# Designing a minibinder against a bacterial DUF3768 domain-containing protein

Target sequence: MASRGEDTCARNSDRQAQIRALNDRLRTVHRGGQMAATQGVCSLGIGVVPLILKAVSEFSDFTPDNDPYGEHDFGALWVEGHHVYWKVDYYDRNLIYGSPDPANPEVTTRVLTIMLASEY

Starting minibinder sequence: MLVDEYEYRTEEYIYILRVYLEPEELQGEKKYLPIIEIYRYDIKKDDEPVRIRLRVLTPEELANQ

Predicted starting complex, target first:
């Protein structure tokens, strides 16, 4: 009985690590999903957009308080005096419903969206 | 369809930003949505550029997330 509970916890930790790795890959190397930014972010200036993307790709301030499930699916940062949020959402392959399994890229459309804090 | 292109240079990188209007069918309606492709070239390295394809979200699309 106890070993079955420990096996379930280990599989959940493996699942969270798989989700984290997929999210990190999208954030840092822009592969395995879609990248999006709001019109508000794009209106900050053409030279600011690449600086925001670089800062998001280098973001590493994950703590138990701001990332309790370890998925690396959200962050907030200041770039060039602008307060920016980013988040990863998991949709099905048709972009209609949430993903049936965010740890499985074959059934998931992963979307990273960058927005102003005021738009959150 | 390419509608604009920008170059932005820092001490470390050259950024080429290309703005496209791409057709997309949303709920049976064809619309043209802006896409920004960003190519980052490291000035000191002879590497392939980092390419980022960035979809620009309208306020309506953001409200629906």
């Amino acid at each position: 009985m106890a070993s079955r509970g420990e096996d379930t916890c280990a599989r959940n930790s493996d699942r969270q690590a798989q989700i984290r790795a997929l999210n990190d890959r999208l954030r840092t190397v822009h592969r395995g999903g879609q990248m999006a930014a709001t019109q508000g972010v794009c209106s900050l200036g053409i030279g600011v957009v690449p600086l925001i993307l670089k800062a998001v790709s280098e973001f590493s301030d994950f703590t138990p308080d701001n990332d309790p499930y370890g998925e690396h699916d959200f962050g907030a940062l200041w770039v060039e005096g602008h307060h920016v949020y980013w988040k990863v959402d998991y949709y099905d392959r048709n972009l209609i419903y949430g993903s049936p399994d965010p740890a499985n890229p074959e059934v998931t459309t992963r979307v990273l969206t960058i927005m102003l804090a005021s738009e959150y | 369809m390419l509608v604009d292109e920008y170059e932005y240079r820092t001490e470390e990188y050259i950024y080429i930003l290309r703005v496209y209007l791409e057709p997309e069918e949303l709920q049976g309606e064809k619309k043209y949505l802006p896409i920004i492709e960003i190519y980052r070239y490291d000035i000191k390295k002879d590497d392939e550029p980092v390419r980022i394809r960035l979809r620009v979200l309208t306020p309506e699309e953001l409200a629906n997330q």

All structures and binding outcomes here are inferred by computation rather than measured.

## The strand pairing and its surroundings

Q: In trial 1, what is the expected binding outcome of Asp4Glu + Gln27Asn + Arg55Ile relative to the starting binder?

A: Likely comparable, so the start remains the working design. Binder positions 4 and 27 have no lasting target contact before or after. Arg55, on binder strand 4, forms backbone hydrogen bonds with target Met35 and Ala37 and rests against Ala36. Isoleucine keeps these and reaches target Gln34, while binder Leu54 and Leu57 lose their packing against target Ala37.

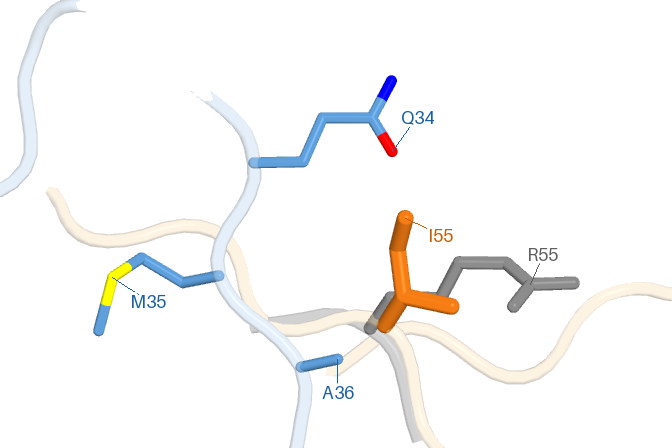
Arg55Ile, with the old side chain gray, the new one orange, and target Gln34, Met35 and Ala36 blue. Each close-up shows one of several predicted models, with close polar atoms joined by dashes; the text goes by what most predictions agree on, which may be fewer bonds.

Q: Would you keep or drop the Arg55Met variant of trial 2?

A: Either way; predicted binding doesn't shift, and the working design stands. Like isoleucine, methionine adds contact with target Gln34 and preserves the backbone bonds. Arginine's positive charge therefore seems unnecessary here.

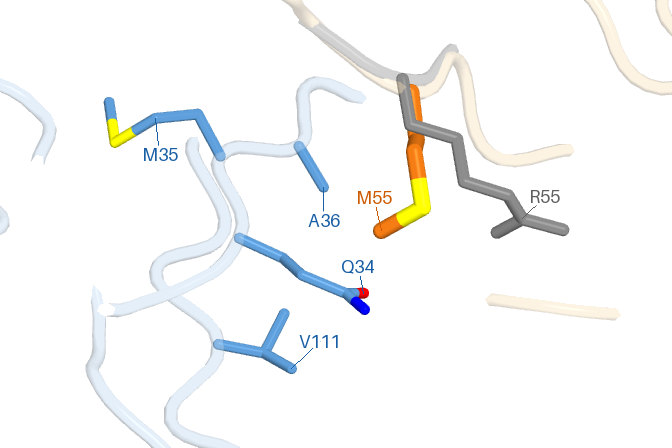
Arg55Met beside target Gln34, Met35, Ala36 and Val111.

Q: Is the Ile38Val + Arg55Ile variant of trial 3 a weaker or stronger partner for the target?

A: Stronger, by prediction, and it becomes the working design. On binder strand 3, Ile38 only grazes target Val49, Pro50 and Leu53, whereas the smaller valine settles against Pro50 and Leu53. Binder Ile55 keeps the backbone bonds and trades target Ala36 for Gln34. Binder Thr58 now meets target Gln39, and binder Gln65 hydrogen-bonds to target Thr113. Since trial 1 includes Arg55Ile without a gain, a better fit of valine against the target helix is plausible, though Ile38Val is not tested alone.

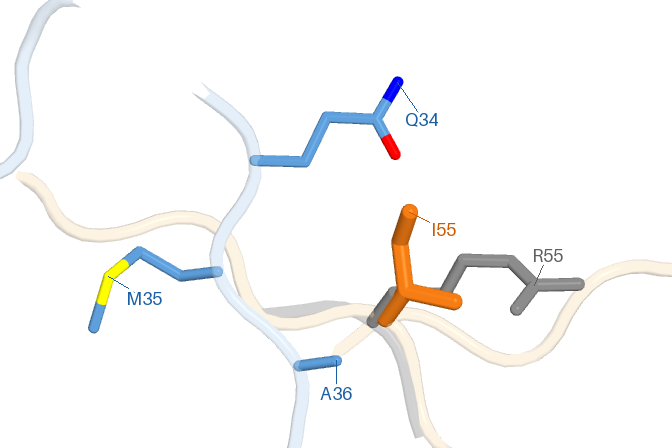
Arg55Ile with target Gln34, Met35 and Ala36.

Q: Does Glu24Ile + Ile55Ala + Thr58Ser, in trial 4, reduce the binder's affinity?

A: No, predicted affinity seems steady, and none of these replacements is adopted. Binder position 24 makes no stable contact either way. Alanine at 55 gives up target Gln34, and serine at loop position 58 only brushes target Gln39. The backbone bonds to target Met35 and Ala37 survive, suggesting that position 55 works mainly through its main chain.

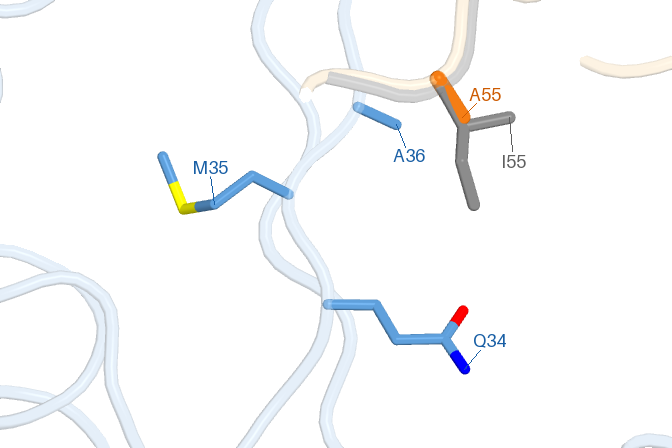
Ile55Ala next to target Gln34, Met35 and Ala36.

## Binder strands 1 and 3

Q: Is the Met1Gly variant of trial 5 predicted to bind more strongly?

A: No, it appears comparable, so Met1 stays. This residue opens binder strand 1, and neither methionine nor glycine holds a contact with the target there.

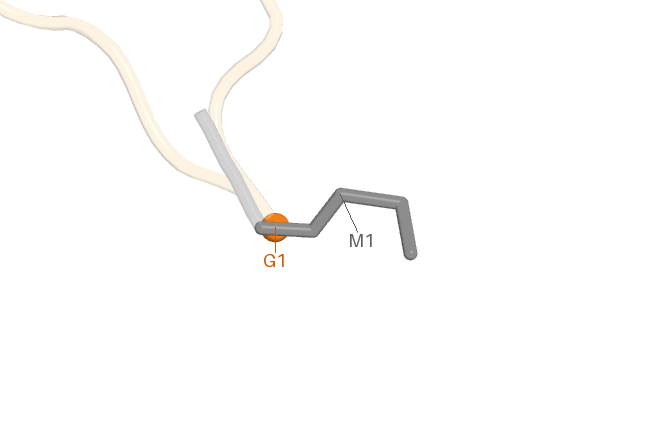
Met1Gly, with no target residue close enough to draw.

Q: For trial 6, would you estimate that Tyr32Ile improves, impairs or maintains binding?

A: It is predicted to improve binding, and Ile32 joins the working design. Neither residue at this position on binder strand 3 steadily touches the target, so contacts do not explain the gain. Isoleucine branches near the backbone and generally favors strands, so it may help the binder hold its shape.

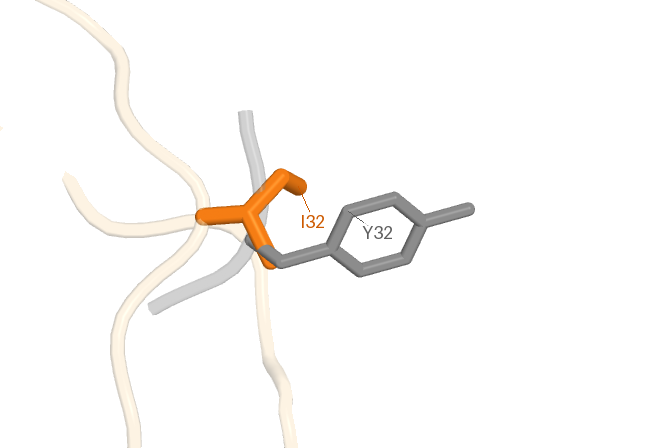
Tyr32Ile, with no target residue within drawing range.

## The binder helix and the sheet

Q: In trial 7, how is Tyr6Leu + Tyr13Trp + Leu62Tyr expected to bind relative to the working design?

A: Binding is likely to be greatly impaired, and the variant is dropped. Leucine at 6 still meets target Ile46, while tryptophan at 13 loses tyrosine's faint touch on target Lys54. In the binder helix, Leu62 lies against target Thr38 and Glu119; tyrosine keeps both and extends to Thr113 and Met115. The larger, more polar side chain may fit poorly despite touching more residues, but the loss cannot be assigned to one replacement.

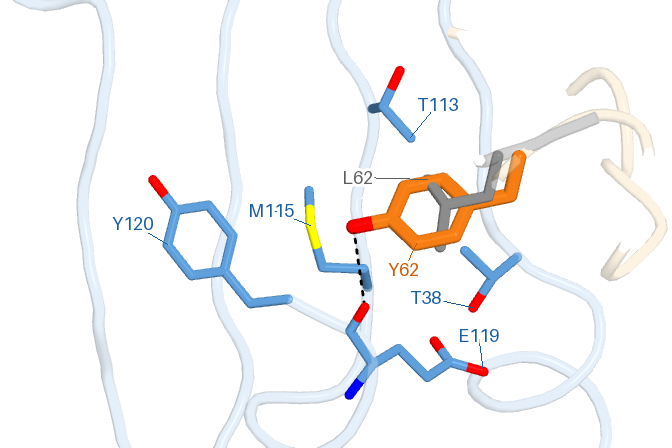
Leu62Tyr among target Thr38, Thr113, Met115, Glu119 and Tyr120.

Q: Would you keep or drop Ile36Lys + Ile55Thr + Leu62Ile, from trial 8?

A: Drop it; predicted binding suffers badly. The variant cannot be placed reliably on the target, so its contacts are unknown. In the working design, Ile36 on strand 3 meets target Cys42, Ile55 pairs with the target strand, and Leu62 rests on target Thr38 and Glu119. A charged lysine at a nonpolar contact could be costly, and isoleucine suits helices less than leucine does, but this trial separates neither effect.

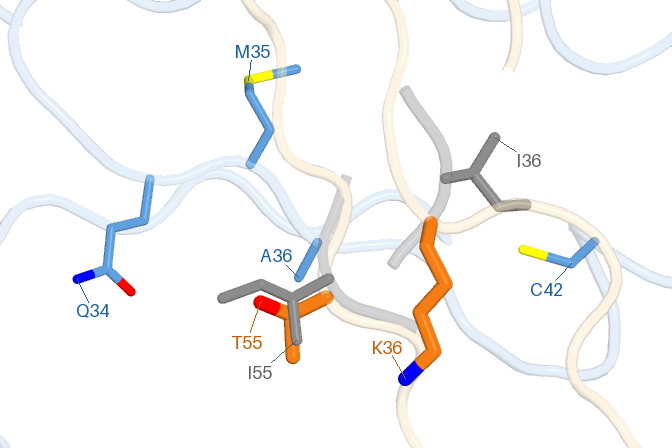
Ile55Thr and Ile36Lys with target Gln34, Met35, Ala36 and Cys42.

## Binder loops and strands 1 and 4

Q: Is Thr10Val + Glu12Asp + Gln27His, in trial 9, a weaker or stronger partner?

A: Stronger, the prediction suggests, and all three replacements enter the working design. On binder strand 1, valine swaps threonine's hydroxyl for a methyl and gains a nonpolar contact with target Leu51. Loop residue 12 has no lasting contact in either form. At loop position 27, histidine retains glutamine's backbone pairing with target Leu95, adds a hydrogen bond to that residue's backbone and leans on target Tyr91. Binder Tyr8 and Ile36 also reach target Ile46, with Ile36 leaving target Cys42. Val10 and His27 are both plausible contributors, but neither is isolated.

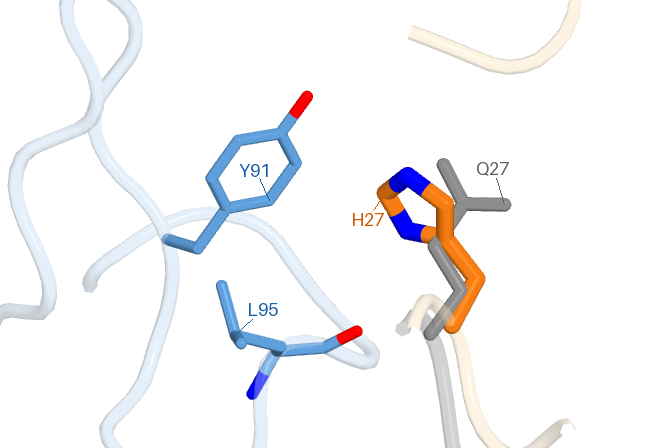
Gln27His beside target Tyr91 and Leu95.

Q: Does Arg51Pro + Thr58Ser, in trial 10, reduce affinity for the target?

A: No, computed affinity seems steady, and the working design is unchanged. Position 51 on binder strand 4 has no stable target contact as arginine or proline, and residue 58 only skims target Gln39 in both forms. Elsewhere the binder loses some packing on target Ile46 and gains some on Pro50, which may balance out.

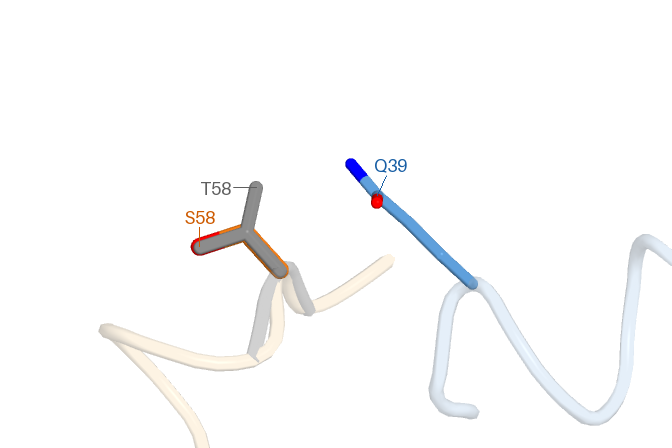
Thr58Ser near target Gln39.

Q: Is the Val56Ile variant of trial 11 predicted to bind more strongly?

A: No, it appears comparable, and Val56 stays. From binder strand 4, valine contacts target Gln39 and Cys42. Isoleucine keeps both and adds target Ala37, so the site seems to have room for an extra carbon without rewarding it.

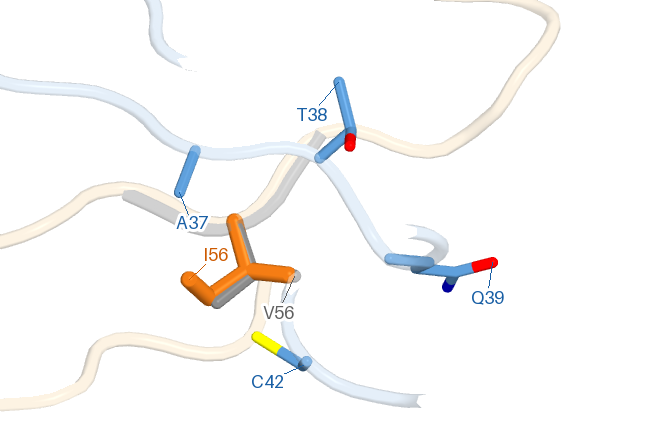
Val56Ile against target Ala37, Thr38, Gln39 and Cys42.

## Across the binder sheet and its margins

Q: For trial 12, would you estimate that Arg18His + Glu37Asp improves, impairs or maintains binding?

A: It is predicted to impair binding, and the pair is set aside. These positions, on binder strands 2 and 3, make no lasting target contact before or after. Elsewhere, binder His27 loses its hydrogen bonds to target Leu95, although binder Glu11 gains a salt bridge with target Lys54 and binder Leu17 reaches target Val49. The cost may be indirect, arising from a loosened loop.

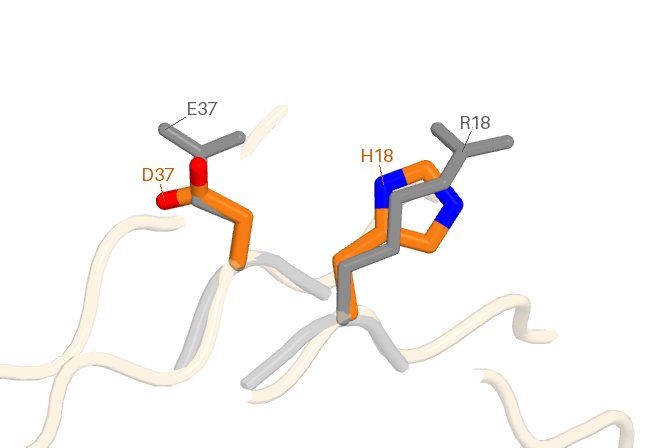
Arg18His and Glu37Asp, with no target residue near enough to show.

Q: In trial 13, what binding outcome is expected for Lys30Glu + Thr58Ser?

A: Likely comparable to the working design, which stays as it is. Position 30 on binder strand 3 does not steadily engage the target with either charge, which may be why the reversal is tolerated. Serine at 58 keeps threonine's marginal touch on target Gln39.

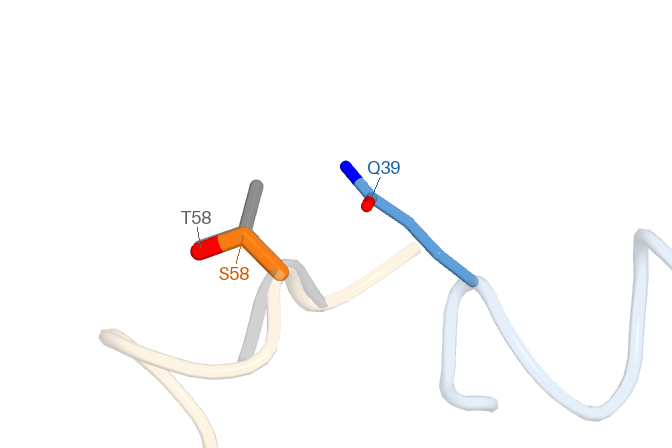
Thr58Ser alongside target Gln39.

Q: Would you keep or drop the Tyr15Leu variant of trial 14?

A: Drop it; predicted binding falls sharply. Tyr15 on binder strand 2 lies against target Pro50, which leucine hardly reaches. Aromatic rings offer proline a broad, favorable face, and leucine apparently cannot substitute. Other contacts go too: binder Tyr8 with target Ile46, binder Val10 with target Leu51, and the backbone pairing of binder His27 with target Leu95. Since this is a single replacement, Tyr15 appears to help seat the wider interface.

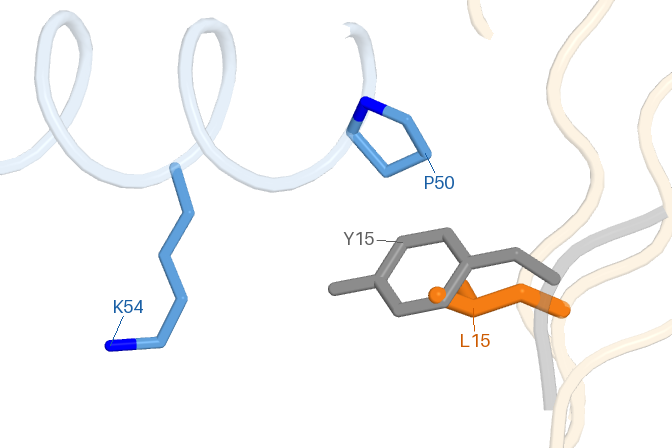
Tyr15Leu with target Pro50 and Lys54.

Q: Is Arg18His alone, in trial 15, a weaker or stronger partner?

A: Apparently neither, by prediction, so Arg18 stays. Binder residue 18 again holds no target contact. The new contacts with target Lys54 and Val49 from trial 12 return, but this time binder His27 keeps its hydrogen bonds. That points to Glu37Asp, alone or combined with Arg18His, as the source of the earlier loss, perhaps because aspartate is poorly suited to strands.

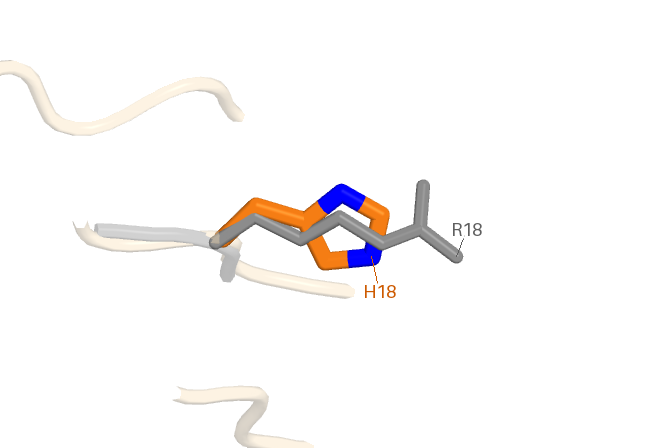
Arg18His, with no target residue close enough to appear.

Q: Does Arg51Pro + Thr58Ser + Asn64Ala, in trial 16, reduce the binder's affinity?

A: No, modelled affinity seems steady, and nothing is carried forward. Binder position 51 and helix position 64 lack stable target contacts before and after, while residue 58 still only brushes target Gln39. Binder Val38 gains target Pro50 as binder Val10 loses target Leu51, seemingly an even trade.

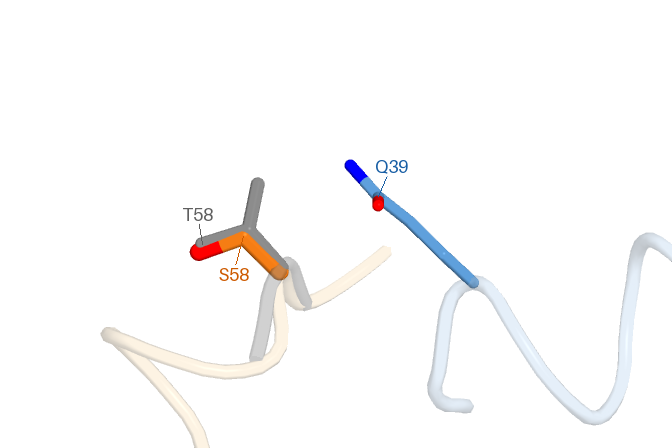
Thr58Ser shown with target Gln39.

Q: Is Thr58Ser alone, in trial 17, predicted to bind more strongly?

A: No, it appears comparable, and Thr58 remains. Both residues make only glancing contact with target Gln39. Threonine's methyl group seems dispensable in this loop, in agreement with each earlier trial containing the replacement.

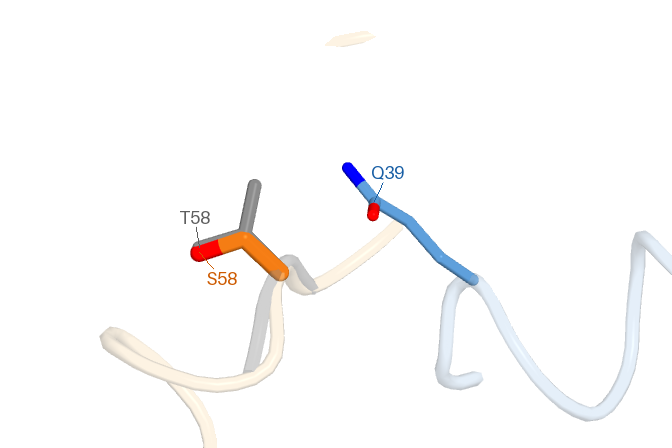
Thr58Ser next to target Gln39.

Q: For trial 18, would you estimate that Tyr8Asn + Leu17Ala + Leu57Ile improves, impairs or maintains binding?

A: It is predicted to impair binding severely, and the working design is retained. Binder Tyr8 covers target Ile46 and Gly47, and the small, polar asparagine holds neither. Alanine at 17 still meets target Ile46 and Pro50, but offers less nonpolar surface than leucine. Isoleucine at 57 keeps the backbone bonds to target Ala37 and Gln39 while its packing moves from Ala36 to Thr38. Binder Val10, His27 and Ile36 also lose contacts. Thinner coverage of the target helix is a reasonable explanation, though no single replacement can be blamed.

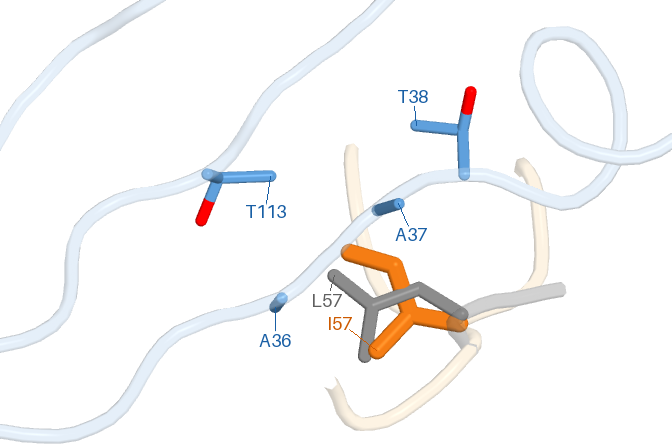
Leu57Ile among target Ala36, Ala37, Thr38 and Thr113.

## The whole interface

The best design overall is the working design from trial 9, carrying Thr10Val + Glu12Asp + Gln27His + Tyr32Ile + Ile38Val + Arg55Ile. It is predicted to bind far better than the start, with a confidently modelled interface.

Final sequence: MLVDEYEYRVEDYIYILRVYLEPEELHGEKKILPIIEVYRYDIKKDDEPVRIRLIVLTPEELANQ

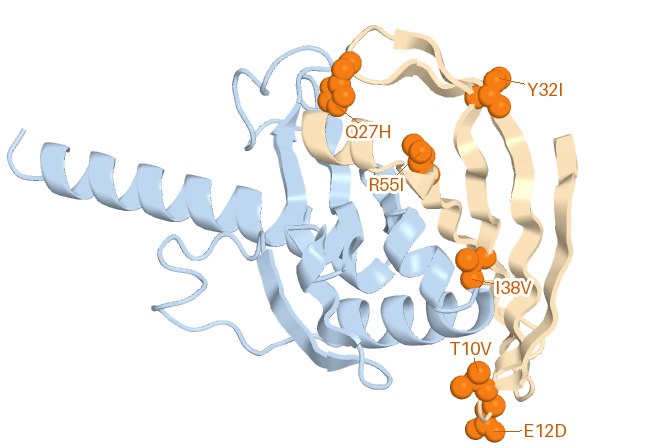
The whole final complex, with the target pale blue, the binder pale orange and the side chains that differ from the start as orange spheres.

The predictions favor a binder strand whose backbone, at positions 55 and 57, bonds to target Met35, Ala37 and Gln39. The side chain at 55 can vary, with arginine, methionine, isoleucine and alanine all accommodated. Nonpolar binder residues Ile52, Leu54, Val56 and Leu57 supply the surrounding packing, and isoleucine also serves at 56.

They also favor aromatic and aliphatic cover over target Ile46, Gly47, Pro50, Leu51 and Leu53. Binder Tyr15 against target Pro50 has the clearest support. It is accompanied by binder tyrosines at 6 and 8, and by Val10, Leu17, Ile36 and a compact Val38. At the margins, binder His27 engages target Tyr91 and Leu95, binder Leu62 rests on target Thr38 and Glu119, and binder Gln65 bonds to target Thr113. Isoleucine is preferred to tyrosine at binder position 32, even without a steady contact.

The predictions argue against trading the ring at binder position 15 for leucine. With less certainty, since these replacements come in groups, they discourage shrinking 8 and 17, placing a charge at 36, using aspartate at 37, and changing Leu62 to tyrosine or isoleucine. Added contacts alone do not reliably raise predicted affinity, and the replacements tried at binder positions 1, 30, 51, 58 and 64 make little difference.